Client: What chemical problem does this site on the DUF3168 domain-containing protein pose?

The target sequence is: MNILNYIKNIIINDPILASEVNNRIYYYEVTEVDDTSDAFVVLTPILDRPSTYVSDKYLSETYFFQVDVEAYNHQQTIDITKRIRYLLSNENLNQASSQLDDYFKSTQRYVMSRRYRGIPKNQYYKGERVE

The starting minibinder, 91 residues long, is: SERAKEYLTERVWVQLKWYVLDLREEAGGSENITISDLSREGFNIALSNIGFFIDGFFDRFVTAFKNYQPADEPIRDEAVRDAVEDLLLNQ

Predicted structure:
Amino acid sequence: MNILNYIKNIIINDPILASEVNNRIYYYEVTEVDDTSDAFVVLTPILDRPSTYVSDKYLSETYFFQVDVEAYNHQQTIDITKRIRYLLSNENLNQASSQLDDYFKSTQRYVMSRRYRGIPKNQYYKGERVE
Amino acid sequence: SERAKEYLTERVWVQLKWYVLDLREEAGGSENITISDLSREGFNIALSNIGFFIDGFFDRFVTAFKNYQPADEPIRDEAVRDAVEDLLLNQ
């Protein structure tokens, strides 16, 4: 499964997030041709770490990824980040214990970076569906 | 362009803050992570997550980082930023 496409679809199908970020959802990086004139999201898959050893035995089904929200408005950055966290939690993709907030003077944008881990419901729900 | 370099610098800075934070968590939440705890492999993996690939960058980073961070003190987030800016913006 392409986890980045899965997460992007959750964001664009949510009316609140669609109105805030539109199609400004980027993979790995932001290039000079990408729109950064308003709030945007960057999605990055992250290599799993052995030190979190208890639940990692099912690596092909467990996803670990980073969601970076950037915006010129601090409250907007917070609101988007909280909404994404809520939607991902409903998909069995839960925030890792750490989080990172910063302000970039050179771009004048706030950044809120979160990492999520889990097995999406569509991976685990197989066999209970009839028809 | 200058705007693109600034953004790249900030993306690299974010990934390195995550790398240091992950090292602290691996040490049980200890703030006593020093320069000697950085590894080439872990550093390069952290930056590969955002597609950043410059040959020899780890060695250049450590060299620059020593100008901002005493070797026997816990790593400061500001020193990481200063080193990254020195390498990517101040040429």

Consultant: The site is a stretch of strands and loops where greasy side chains lie among charged ones. A binder has to cover the former while compensating the latter for any water it displaces. This one approaches mainly with helix 1. Everything I say about structures and binding comes from computed predictions, not measurements.

Client: The first step is p.Glu10Lys, in the binder's helix 1. What happens?

Consultant: Predicted binding is essentially unchanged, so the start remains the working design. Glu10 rests against target Phe104 and hydrogen-bonds to Ser106 and Thr107. Lysine trades those bonds for a salt bridge to target Glu70 but sits near the positive Arg109, and binder Val14 loses touch with Phe104. The gains and losses may cancel.

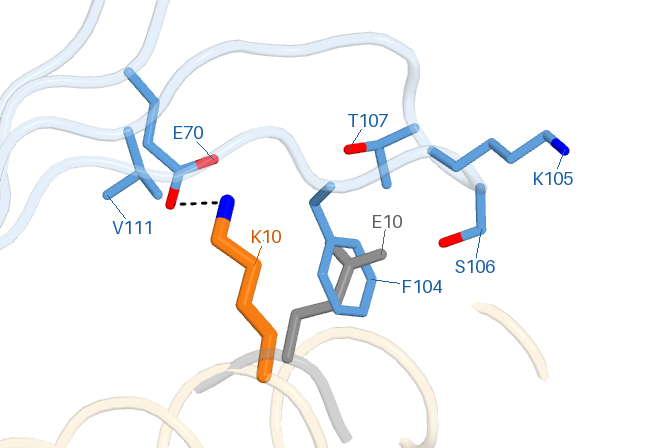
The p.Glu10Lys substitution, with the old side chain gray, the new one orange, and target residues including Glu70, Phe104 and Thr107 blue. Only one of the repeated predictions is pictured each time, with dashes for its possible hydrogen bonds; only those that persist from model to model count as bonds in the text.

Client: What about p.Arg11Ile, next door?

Consultant: It greatly reduces predicted binding and is dropped. Arg11 forms a salt bridge with target Asp68 and a hydrogen bond to the backbone of Tyr28. An isoleucine side chain can make neither, and the variant has no reliable placement on the target.

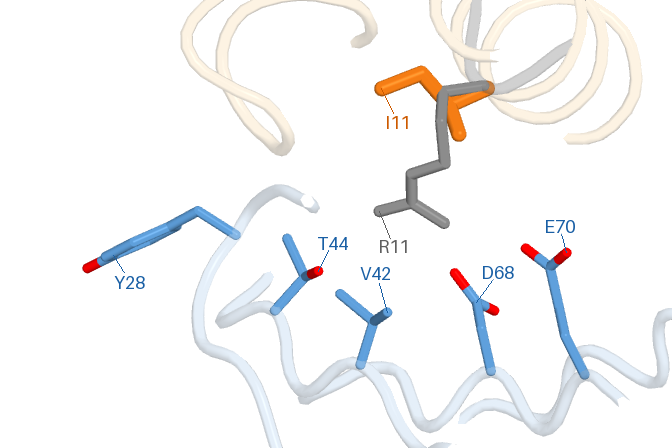
The p.Arg11Ile variant overlaid on the working design's pose, near target Tyr28, Asp68 and Glu70.

Client: And p.Arg11Leu?

Consultant: Predicted binding is again sharply reduced, so Arg11 stays. No dependable bound arrangement emerges. Leucine suits a helix better than isoleucine, which suggests that the trouble lies in losing arginine's polar contacts.

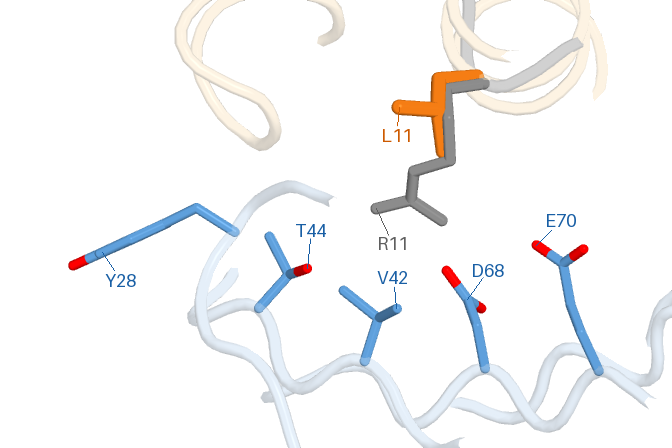
The p.Arg11Leu variant overlaid on the working design's pose, near target Tyr28, Val42 and Asp68.

Client: Over in helix 4, what does p.Arg81Lys do?

Consultant: It improves predicted binding and enters the working design. Arg81 has no consistent partner on the target, whereas lysine forms a salt bridge with target Asp102, and binder Lys17 gives up its own bridge to that residue. Since the charge is the same, the shorter side chain may simply fit better.

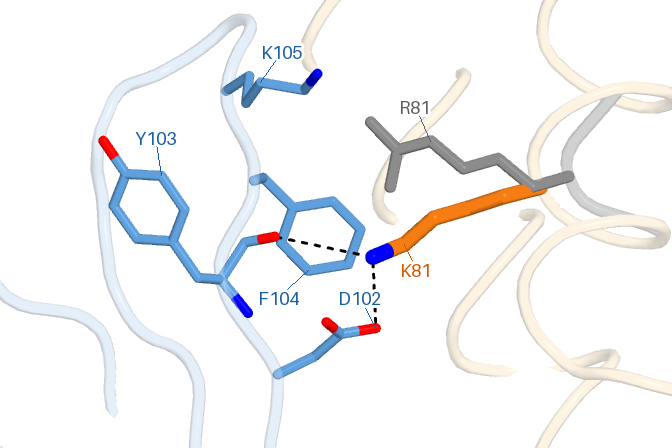
The p.Arg81Lys substitution beside target Asp102, Tyr103 and Phe104.

Client: Back in helix 1, how does p.Glu6Asn fare?

Consultant: Predicted binding stays about level, and Glu6 is retained. Glutamate leans on target Ser106, while asparagine only grazes that loop. Binder Arg3 gains hydrogen bonds to the target backbone, and binder Tyr7 switches its hydrogen bond from target Glu70 to Thr36, with no evident net benefit.

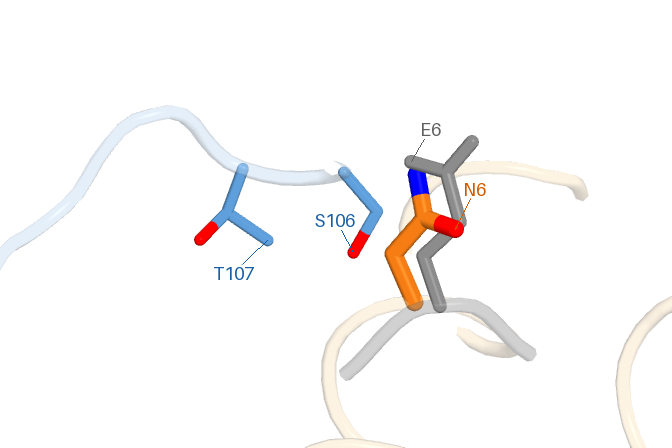
The p.Glu6Asn substitution beside target Ser106 and Thr107.

Client: What comes of p.Val14Ile, midway along that helix?

Consultant: Predicted binding is improved, and Ile14 is carried forward. Both side chains meet target Phe104, but isoleucine offers more nonpolar surface. Binder Lys17 also regains its bridge to target Asp102, and binder Leu21 reaches target Leu100, so the helix may sit more snugly.

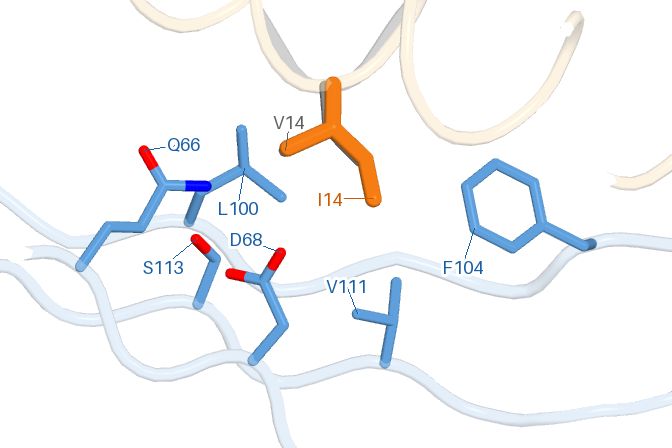
The p.Val14Ile substitution among target Leu100, Phe104 and Val111.

Client: How about p.Arg11Tyr?

Consultant: This step brings a large reduction in predicted binding and is discarded. Arg11 now lies against target Val42 and pairs with Asp68 and Glu70. The tyrosine variant cannot be placed with confidence. Bulk and a hydroxyl apparently cannot replace a positive charge beside these acids.

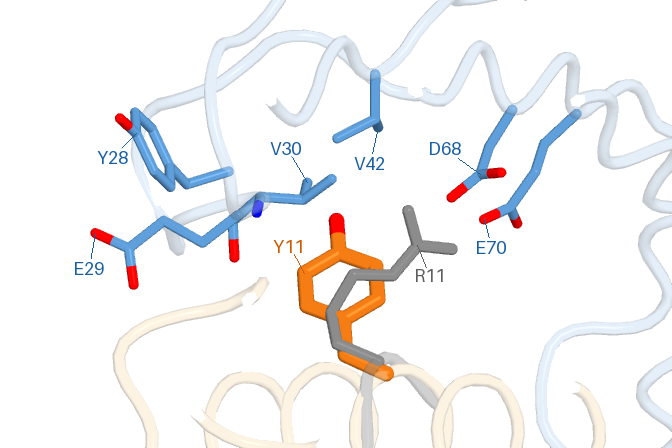
The p.Arg11Tyr variant overlaid on the working design's pose, near target Val42, Asp68 and Glu70.

Client: And p.Arg3Gln, near the start of helix 1?

Consultant: There is no appreciable change in predicted binding, so Arg3 remains. Arginine lies along target Glu32, while glutamine merely brushes Glu32 and Thr36. That loop contact seems to contribute little.

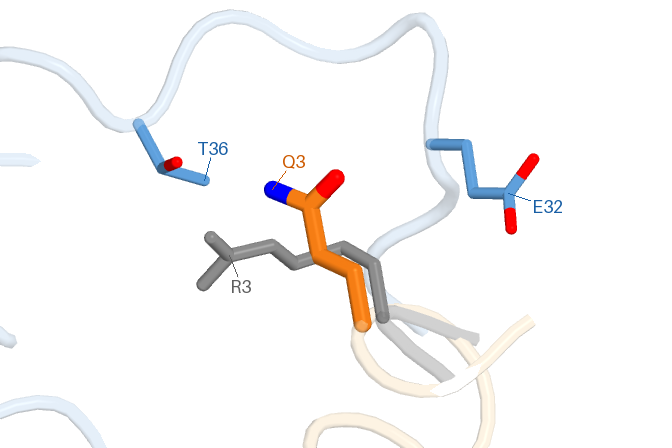
The p.Arg3Gln substitution beside target Glu32 and Thr36.

Client: What does p.Lys17Met do, further along the helix?

Consultant: It gives improved predicted binding and joins the working design. Methionine keeps lysine's contact with target Leu100 but loses the salt bridge to Asp102. Binder Trp13 and Ile14 now also reach Leu100, and Arg3 hydrogen-bonds to the backbone of target Glu32. With binder Lys81 available to pair with Asp102, position 17 may be more useful in a nonpolar cluster.

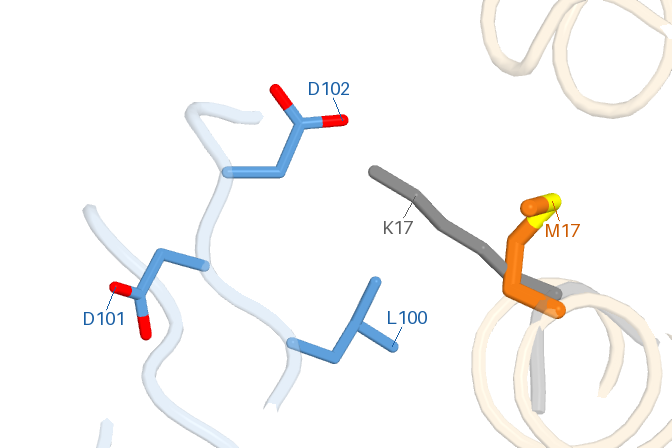
The p.Lys17Met substitution beside target Leu100, Asp101 and Asp102.

Client: What happens with p.Arg11His?

Consultant: Predicted binding is strongly reduced, and arginine keeps its place. Arg11 touches target Val42 and bridges to Glu70, whereas the variant's position on the target is uncertain. Histidine is shorter and mostly uncharged at neutral pH, so like the other replacements it probably lacks the needed combination of reach and charge.

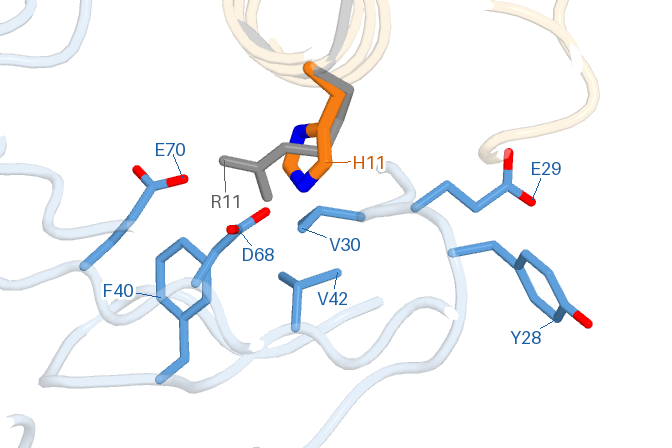
The p.Arg11His variant overlaid on the working design's pose, near target Val42, Asp68 and Glu70.

Client: And the charge reversal p.Glu6Lys?

Consultant: It leaves predicted binding much the same and is not adopted. Glu6 touches target Thr107 at this stage; lysine contacts both Ser106 and Thr107 and hydrogen-bonds to the Ser106 backbone. Contacts from binder Arg3 and Tyr7 shift too. With acidic, neutral and basic residues faring alike, position 6 looks permissive.

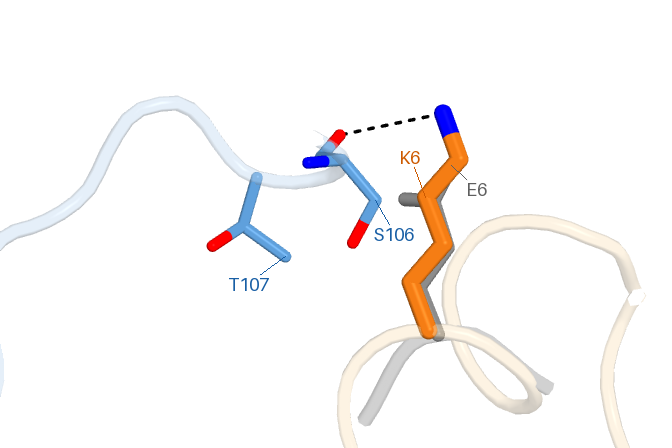
The p.Glu6Lys substitution beside target Ser106 and Thr107.

Client: How does p.Ala4Arg, early in helix 1, turn out?

Consultant: Predicted binding holds steady, and Ala4 stays. Either residue touches target Glu32, and binder Leu21 picks up a contact with target Ser98. Arginine forms no salt bridge here: placing opposite charges close together does not guarantee that they pair.

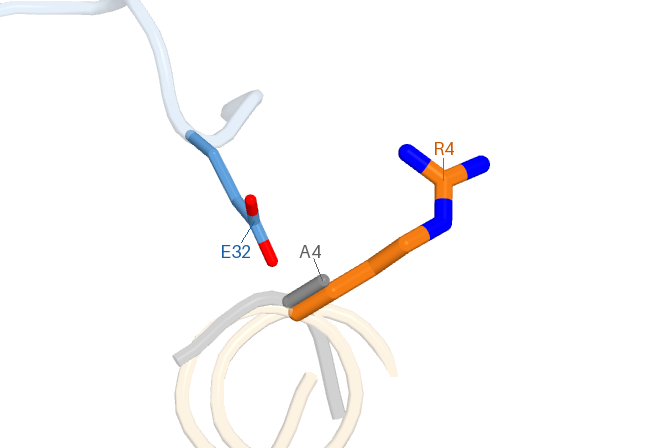
The p.Ala4Arg substitution beside target Glu32.

Client: What about p.Glu10Phe?

Consultant: Predicted binding is greatly reduced, so Glu10 is kept. Glutamate hydrogen-bonds to target Thr107, despite lying near the like-charged Glu70. Phenylalanine loses that bond and presses against target Glu70, Phe104 and Val111. Binder Glu85 gains contact with Phe104, but Tyr7 and Leu21 part from target Thr31 and Leu100, respectively. Since lysine is tolerated in the earlier step, this position may need a flexible polar residue, with a rigid ring against charged Glu70 being costly.

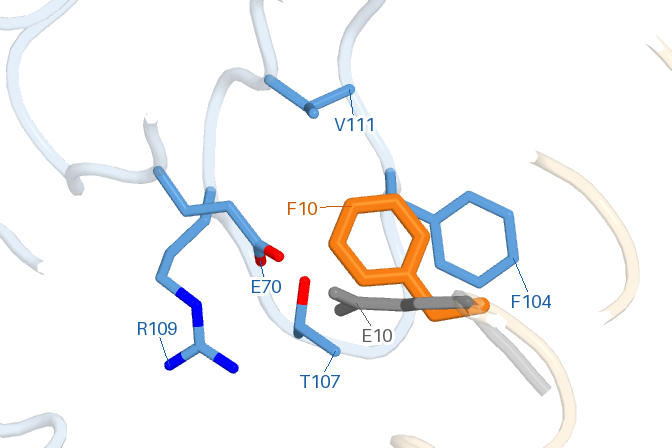
The p.Glu10Phe substitution among target Glu70, Phe104 and Val111.

Client: And p.Leu21Asn, toward the far end of helix 1?

Consultant: That reduces predicted binding by a wide margin and is set aside. Leucine nestles against target Leu100, while the polar asparagine scarcely reaches Gln99 or Leu100. Binder Arg3 and Glu10 also lose hydrogen bonds, and Ile14 loses contact with target Asp68. The leucine pairing may help seat the whole helix.

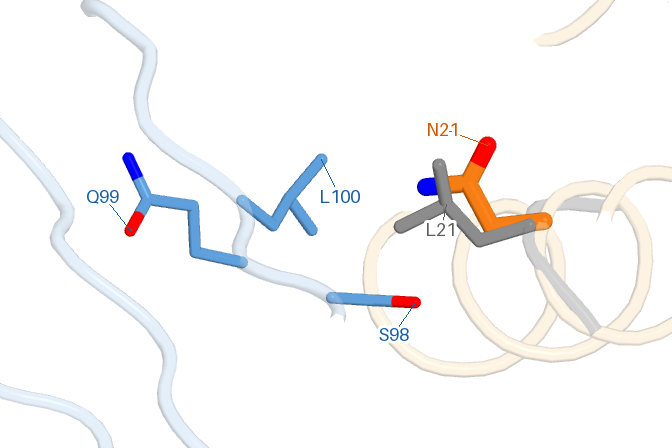
The p.Leu21Asn substitution beside target Ser98, Gln99 and Leu100.

Client: In helix 2, what follows from p.Asn49Val?

Consultant: A steep reduction in predicted binding, so Asn49 remains. Asparagine sits against target Ile46 and hydrogen-bonds to the backbone of Leu47. Valine's side chain cannot make that bond, which may explain the loss, though the variant yields no trustworthy complex to inspect.

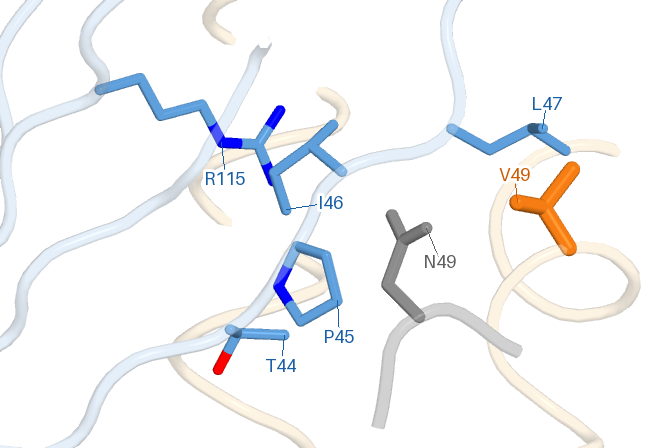
The p.Asn49Val variant overlaid on the working design's pose, near target Ile46 and Leu47.

Client: What does p.Trp13Gln do in helix 1?

Consultant: Predicted binding is improved, and this becomes the working design. Tryptophan spans target Leu100, Asp102 and Phe104; glutamine touches only Phe104. Binder Ile14 moves its contacts from target Asp68 and Leu100 to Phe104, while binder Tyr7 leaves target Thr31, meets Thr107 and hydrogen-bonds to Arg109. Removing bulk may let the helix settle differently, but the contacts do not clearly explain the gain.

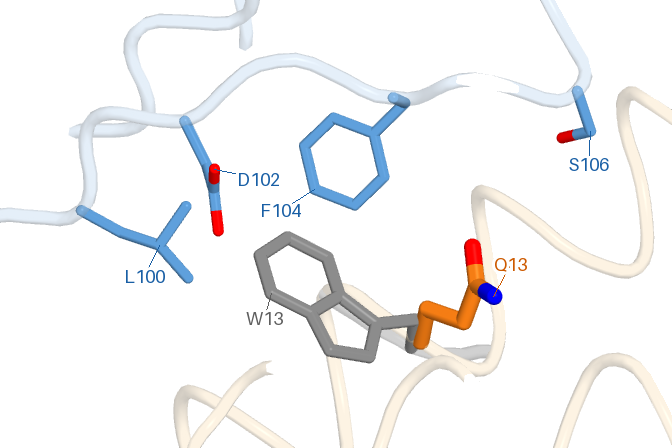
The p.Trp13Gln substitution beside target Leu100, Asp102 and Phe104.

Client: Which design is best overall?

Consultant: The one combining p.Trp13Gln, p.Val14Ile, p.Lys17Met and p.Arg81Lys. Its predicted binding is greatly improved over the start, and its interface is modelled with confidence.

Its sequence is: SERAKEYLTERVQIQLMWYVLDLREEAGGSENITISDLSREGFNIALSNIGFFIDGFFDRFVTAFKNYQPADEPIRDEAVKDAVEDLLLNQ

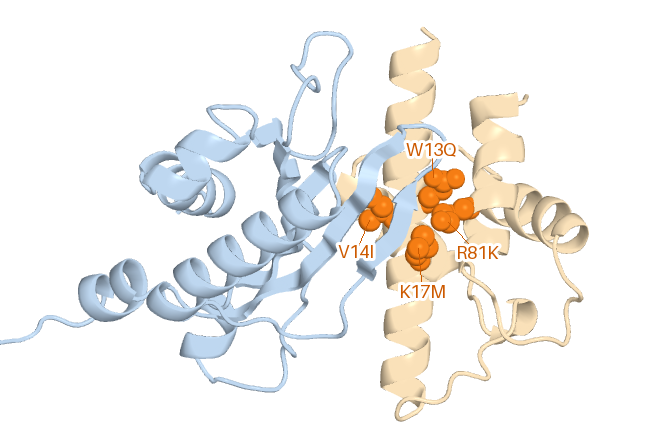
The whole final complex, with the target pale blue, the binder pale orange, and side chains that differ from the start as orange spheres.

Client: So what does this target want from a binder?

Consultant: The predictions favor a helix with a nonpolar middle and well-placed polar anchors. Binder Ile14, Met17 and Leu21 cover target Leu100 and Phe104, with glutamine preferred to tryptophan alongside at position 13. Binder Arg11 pairs with target Asp68 and Glu70, binder Lys81 with target Asp102, and binder Asn49 bonds to the target's Leu47 backbone. Binder Trp18 lies across target Ser98 to Leu100 and Ser113 to Arg115, while binder Tyr7, Gln15, Asp22 and Glu25 add polar contacts, though no substitution tests these residues.

Binder positions 3, 4 and 6 tolerate the changes tried, and position 10 accepts either charge. The predictions argue against replacing Arg11, putting phenylalanine at position 10, swapping Leu21 for a small polar residue, or giving up the hydrogen-bonding side chain at position 49.